# Substitutions in a minibinder against phage baseplate assembly protein V

The target was phage baseplate assembly protein V from Nannocystis: MHDDPTSRDMLELLRNRYFGKYRGLVAASTPDPTLRGRVQVQVPAVLGTATVWAMPCVPYAGKDVGLHMLPPAGAGVWVEFEAGDPSYPIWSGCYWAQGDIDPADAVPSVKFIRTDRVSLRIDDLKGELVIDTGASKITINALSIKLDSIEVKASAKTRNISVDPARVSINDGTQEIF

The starting minibinder was: SDEQDKLLVEFAEEFAKELEASGSSMSEEERETNKRILRHLGVMGEDSDDPNFQKYYDQIEKLLQ

Structure prediction before any mutation:
Amino acid sequence: MHDDPTSRDMLELLRNRYFGKYRGLVAASTPDPTLRGRVQVQVPAVLGTATVWAMPCVPYAGKDVGLHMLPPAGAGVWVEFEAGDPSYPIWSGCYWAQGDIDPADAVPSVKFIRTDRVSLRIDDLKGELVIDTGASKITINALSIKLDSIEVKASAKTRNISVDPARVSINDGTQEIF
Amino acid sequence: SDEQDKLLVEFAEEFAKELEASGSSMSEEERETNKRILRHLGVMGEDSDDPNFQKYYDQIEKLLQ
């Protein structure tokens, strides 16, 4: 079957080339020392136990601009190799494991951006946007915009209006409502 | 492929060794991270016929309880 020397040479060249996407794992949250958004990954089916730095593939990047959202340790990532070369891995996306997404949020009508402490959530059935940091929340829907926090303050240079547990205040107490 | 299966089993074996070395010193955060890794590993190995993969998978699962 492979008596043709050209066919044998082609097969040998392909033996160590890895085309397409492979499942990887983020190995550590170590900051990239070259400050280029690289992530340490393991690609068990290709690289075994080795931990390597993978270059990012993000939808937007340039001088002082871009989408910077590095996956955390233990996250699933899609890994590709430049020209199939396993020495040049790229992390090009992420995937969830079963159970990573709350069932209430894993439906088509809900969209979210969520980090460890902050979330932005869209519910298209309710027509609602919620931005939540735990202690502070903004809720926008068809009827209202709600700002819920220990303090809500609107400022324009030296002028302000604020609400906190003690009072409603204009210009840091120039007028107050208790 | 058989080569991919061998490398996957090697990863699972090393993961199990690292967890045994941690013993009871693993933080709750580390334990949750390791559970996520195990779920991904399960998907990676669901077509594996190598009995050593399942052996190490089960060992890891027990260590993370």

All structures and binding outcomes here were computed, and none was tested by experiment.

## Candidate 1

Alanine in place of the binder's Leu8, with isoleucine in place of Val43, lowered predicted binding. Leu8 had only grazed target Pro44, while Val43 had rested against target Arg23. No reliable bound structure emerged to show which substitution hurt. The parent sequence, meaning the best design so far, stayed unchanged, as it did whenever a candidate failed to improve on it.

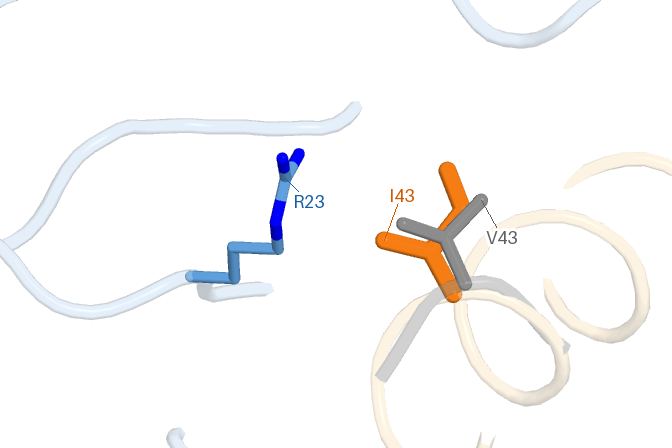
Isoleucine (orange) in place of Val43 (gray), overlaid on the parent's pose beside target Arg23 (blue). In every panel, a dashed line is a polar contact in that particular model; the text follows the consensus of the predictions, so the two can differ.

## Candidate 2

The candidate with glutamine in place of Phe11 and leucine in place of Glu14 was expected to bind far more weakly than the parent sequence. Phe11 had lain against target Leu25, Gln42 and Pro44, and Glu14 against target Thr49. The new contacts were uncertain, but a polar amide would plausibly cover that largely nonpolar patch less well than a ring.

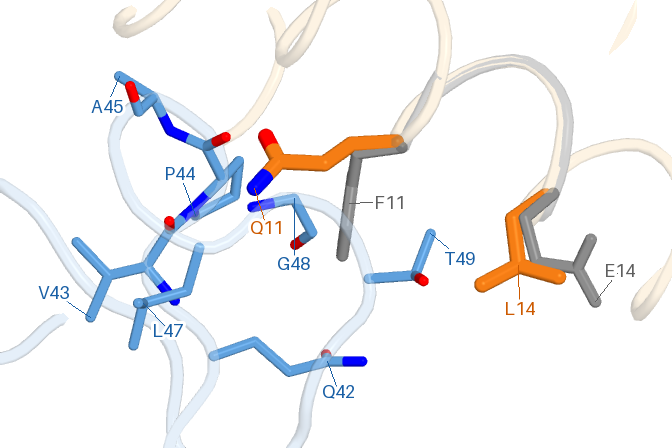
Glutamine and leucine in place of Phe11 and Glu14, overlaid on the parent's pose near target Gln42, Pro44 and Thr49.

## Candidate 3

With valine in place of Leu7 and tryptophan in place of Val43, the binder performed far worse in prediction. Leu7 had touched target Ala45, Val46 and Gly48. Valine is shorter and less suited to a helix, and tryptophan may have crowded target Arg23, though no dependable pose supported either explanation.

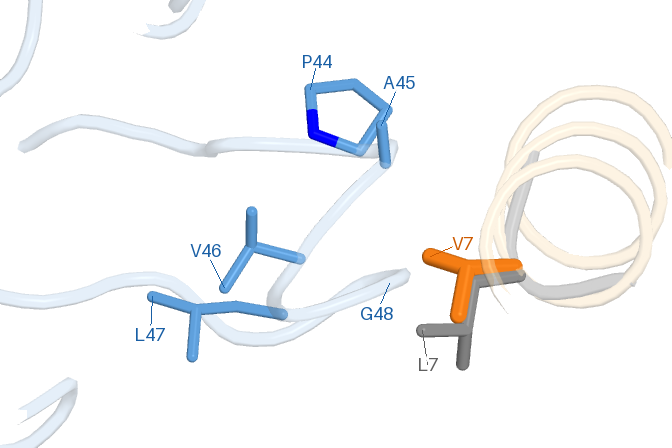
Valine in place of Leu7, overlaid on the parent's pose near target Ala45, Val46 and Gly48.

## Candidate 4

Given tyrosine in place of Gln4, threonine in place of Glu14 and histidine in place of Thr33, binding was predicted to be far poorer. The original residues had met target Ala45, Thr49 and Ala73, respectively. The candidate could not be placed with confidence, leaving the cause unresolved.

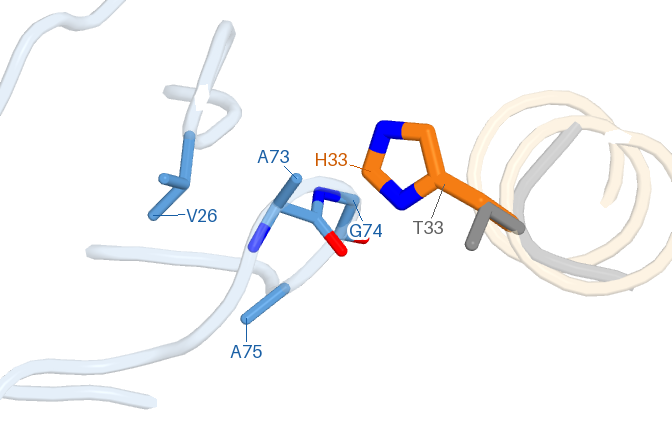
Histidine in place of Thr33, overlaid on the parent's pose near target Ala73 and Gly74.

## Candidate 5

Lysine in place of both Leu7 and Ile37 favored modelled binding. Lys7 lost target Gly48 but stayed against Ala45 and Val46, adding a hydrogen bond to the Val46 backbone. Lysine can suit such a loop because its carbon chain packs while its amine reaches a carbonyl.

On the second helix, Lys37 kept target Gly74 but lost Leu25. Binder Arg36 gained contact with target Gly74, and binder Arg39 lost its hydrogen bond to the backbone of target Gln98. Neither lysine could be credited alone, and both entered the parent sequence.

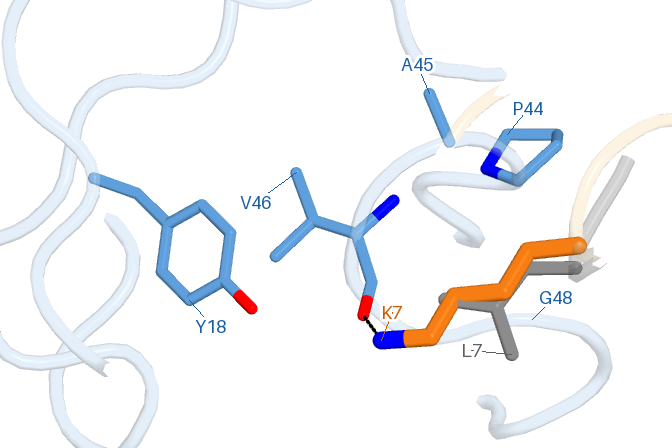
Lysine in place of Leu7, with target Ala45, Val46 and Gly48.

## Candidate 6

Here arginine in place of Lys7, asparagine in place of Thr33 and phenylalanine in place of Val43 lowered predicted binding. Arg7 traded the hydrogen bond to target Val46 for bonds to Tyr18 and the Ala45 backbone. Asn33 only brushed target Ala73 and Gly74, and Phe43 bonded to target Arg23 through its own backbone where valine had packed. Binder Lys37 shifted from target Gly74 to Leu25. Looser packing along the second helix may have outweighed the new bonds.

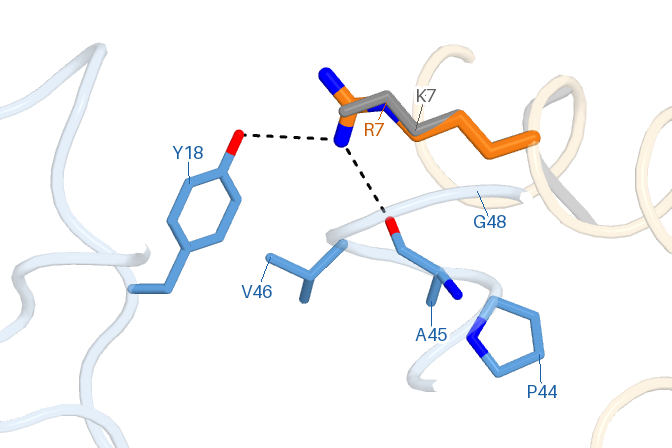
Arginine in place of Lys7, with target Tyr18, Ala45 and Val46.

## Candidate 7

The candidate with glutamine in place of Phe11 and isoleucine in place of Thr33 was expected to bind far more weakly. In the parent sequence, Phe11 had covered target Leu25, Gln42, Pro44 and Thr49, and Thr33 had met target Ala73. No trustworthy pose resulted, and suspicion fell on Gln11, shared with candidate 2.

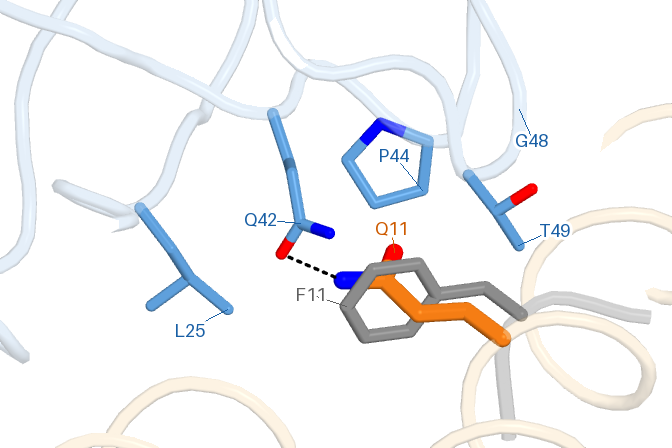
Glutamine in place of Phe11, with target Leu25, Gln42 and Pro44.

## Candidate 8

With glutamate in place of Gln4 and alanine in place of Leu19, predicted performance was about level with the parent sequence. Glu4 touched target Ala45 as the similarly sized glutamine had, and position 19 had no lasting target contact before or after. Binder Phe11 exchanged target Thr49 for Gly48, and binder His40 lost target Trp96. The candidate was set aside.

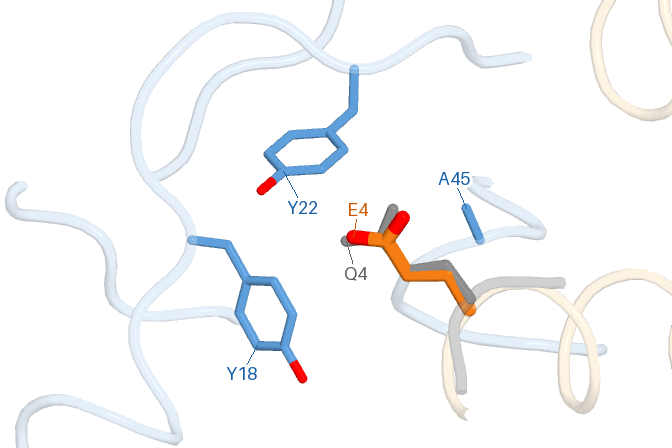
Glutamate in place of Gln4, with target Tyr18, Tyr22 and Ala45.

## Candidate 9

Given arginine in place of Lys7, tyrosine in place of Phe11 and alanine in place of Val43, binding was predicted to be comparable. Tyr11 preserved the ring's contacts and added a hydrogen bond to target Gln42, while Arg7 again bonded to target Tyr18 and Ala45. Binder Lys37 regained target Leu25, and binder Arg39 its bond to target Gln98. The small Ala43 scarcely reached target Arg23, perhaps offsetting those gains. The parent sequence was retained.

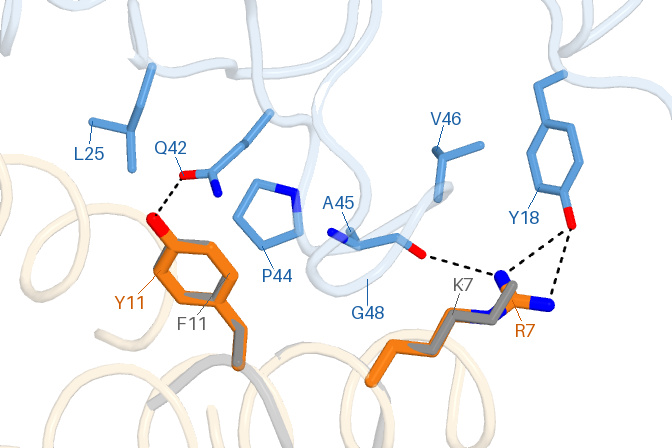
Tyrosine and arginine in place of Phe11 and Lys7, with target Tyr18, Gln42 and Ala45.

## Candidate 10

Applied to the parent sequence, glutamate in place of Gln4 and lysine in place of His40 favored computed binding. Glu4 still touched target Ala45. Lys40 kept histidine's contacts with target Leu25, Ala75, Gly76, Tyr95 and Ala97, though not Trp96. It hydrogen-bonded to the target backbone at Gly74 instead of Gly76 and formed a salt bridge with Asp100.

A long, positively charged side chain thus seemed to fit a nonpolar patch bordered by an acid. Glu4 had appeared in a neutral candidate, making Lys40 the likelier contributor, although it was never tried alone. Both were carried forward.

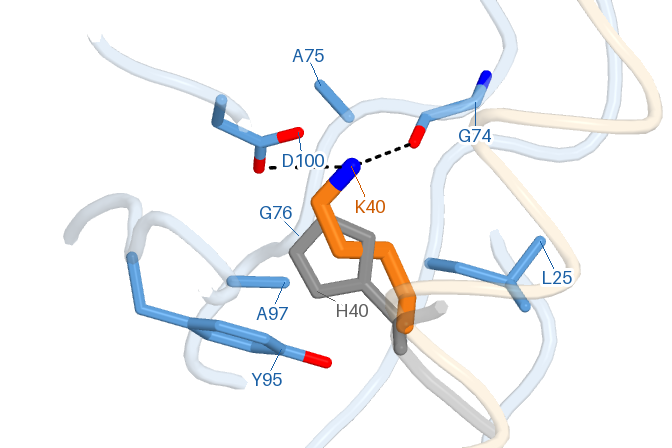
Lysine in place of His40, with target Gly74, Tyr95 and Asp100.

## Candidate 11

Here histidine in place of Phe11 and lysine in place of Arg39 sharply lowered predicted binding. The bound arrangement was uncertain. The smaller, more polar ring may have covered target Leu25 and Pro44 poorly, or lysine may have failed to reproduce arginine's salt bridge with target Asp100.

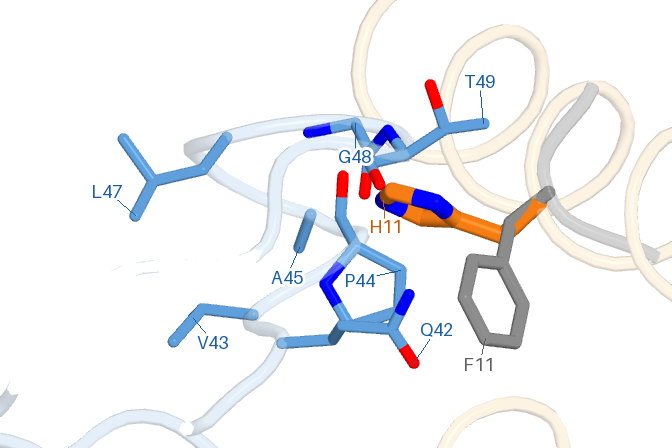
Histidine in place of Phe11, overlaid on the parent's pose near target Gln42 and Pro44.

## Candidate 12

The candidate with asparagine in place of Phe11 and tyrosine in place of Arg36 was expected to show much weaker binding. It found no convincing pose. Short, polar asparagine probably could not span the ring's patch, though replacing the arginine that lay against target Gly74 may also have mattered.

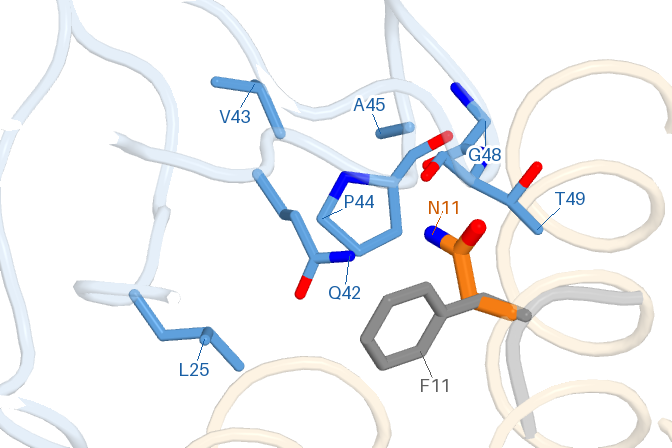
Asparagine in place of Phe11, overlaid on the parent's pose near target Leu25, Gln42 and Pro44.

## Candidate 13

With methionine in place of Phe11 and isoleucine in place of Val43, the binder performed far worse in prediction. Val43 had sat against target Arg23 and Ala97, and the new contacts were unresolved. Both substitutions preserved nonpolar character, suggesting that shape mattered too. Ile43 had also appeared in the weaker candidate 1, so methionine could not take all the blame.

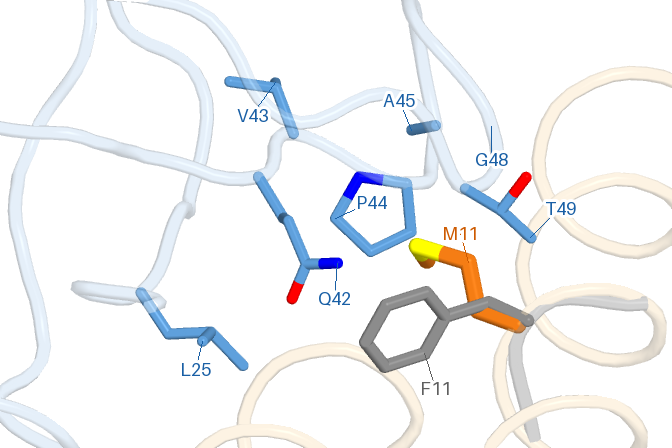
Methionine in place of Phe11, overlaid on the parent's pose near target Leu25 and Pro44.

## Candidate 14

Given lysine in place of Phe11, serine in place of Lys37 and aspartate in place of Met44, binding was predicted to be far poorer. Lys37 had by then reached target Leu25, Ala27 and Gly74, bonding to the Ala27 backbone. Met44 had covered target Arg23, Gly24, Leu25 and Pro44. No reliable pose emerged, but burying charges against target Leu25 and Pro44 would probably be costly, and serine lacks lysine's reach.

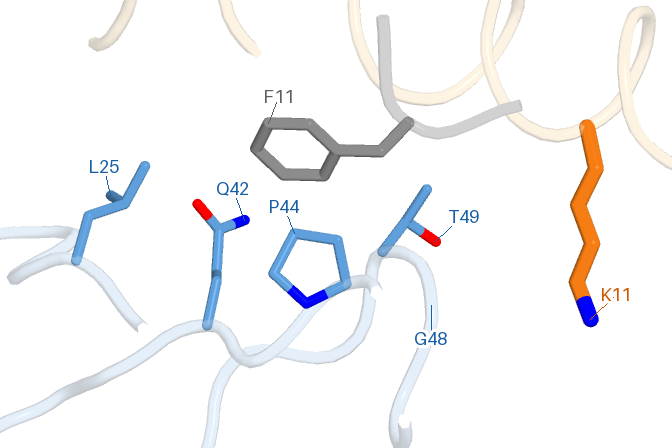
Lysine in place of Phe11, overlaid on the parent's pose near target Leu25, Gln42 and Pro44.

## Candidate 15

Lysine in place of Gly23, isoleucine in place of Thr33 and alanine in place of Lys62 together favored modelled binding. The contacts did not explain why: Ile33 met target Ala73 as threonine had, positions 23 and 62 made no persistent target contact, and binder Lys37 lost target Gly74. Replacing glycine may have steadied the first helix, or isoleucine may have better matched the nonpolar alanine. All three joined the parent sequence.

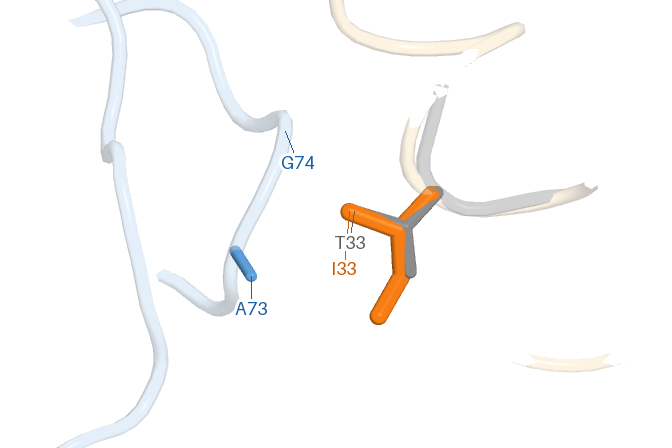
Isoleucine in place of Thr33, with target Ala73 and Gly74.

## Candidate 16

Here glutamine in place of Glu14, with alanine in place of both Leu19 and Leu63, greatly lowered predicted binding. Only Glu14 had consistently touched the target, at Thr49. The candidate had no dependable pose, possibly because shortening two leucines loosened the binder's own fold.

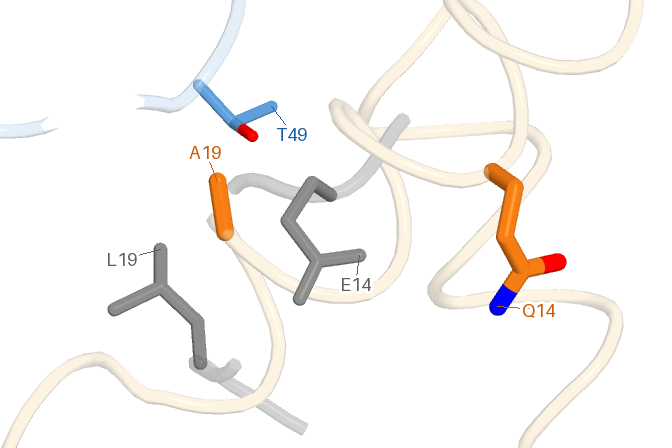
Glutamine and alanine in place of Glu14 and Leu19, overlaid on the parent's pose with target Thr49.

## Candidate 17

The candidate with arginine in place of Lys6 and alanine in place of Leu19 was expected to bind far more weakly. Neither position had held a target contact, and the new pose was uncertain, so the interface offered no explanation. Ala19 had been tolerated in candidate 8, so any cost it carried presumably depended on the surrounding sequence.

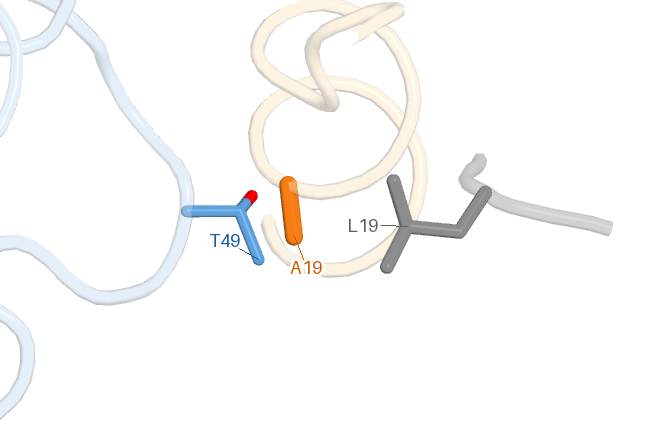
Alanine in place of Leu19, overlaid on the parent's pose with target Thr49.

## Candidate 18

With asparagine in place of Leu8, glutamate in place of Phe11 and glycine in place of Lys37, predicted performance was far worse. The complex could not be modelled confidently. Leu8 had only skimmed target Pro44, but glutamate put a charge where the ring had packed, and glycine removed the side chain lying against target Leu25 and Ala27. Any of the three could have contributed.

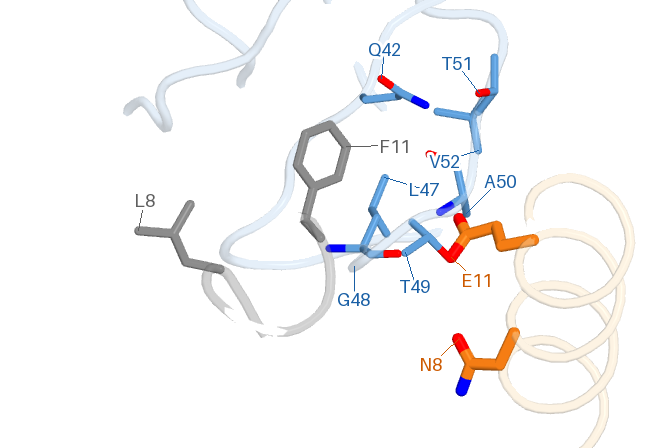
Glutamate and asparagine in place of Phe11 and Leu8, overlaid on the parent's pose near target Gln42, Gly48 and Thr49.

## What the predictions favored

The best design was candidate 15, with a confidently predicted interface that ranked far above the start: SDEEDKKLVEFAEEFAKELEASKSSMSEEEREINKRKLRKLGVMGEDSDDPNFQKYYDQIEALLQ

It carried Glu4, Lys7, Lys23, Ile33, Lys37, Lys40 and Ala62.

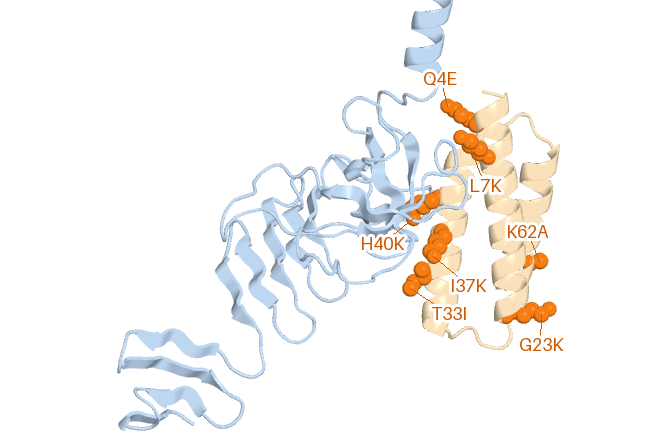
The final complex, with the target pale blue, the binder pale orange and side chains that differ from the start as orange spheres.

On the binder's first helix, the predictions favored a large aromatic ring at position 11, over target Leu25, Gln42 and Pro44. Phenylalanine served, and tyrosine was tolerated. Lysine at position 7 combined packing with a hydrogen bond to the backbone of target Val46.

On the second helix, they favored long, positive side chains: Arg39 and Lys40 paired with target Asp100, while Lys37 and Lys40 both packed and bonded to the target backbone. Nonpolar residues completed the interface, with Met44 across target Arg23 to Leu25 and Pro44, Val43 against target Arg23, Tyr95 and Ala97, and Ile33 on target Ala73.

The predictions disfavored candidates with smaller polar, charged or nonaromatic residues at binder position 11, side chains larger than valine at 43, or aspartate at 44. Shortening binder leucines away from the interface also looked risky. Because every candidate combined substitutions, each of these preferences remained an inference.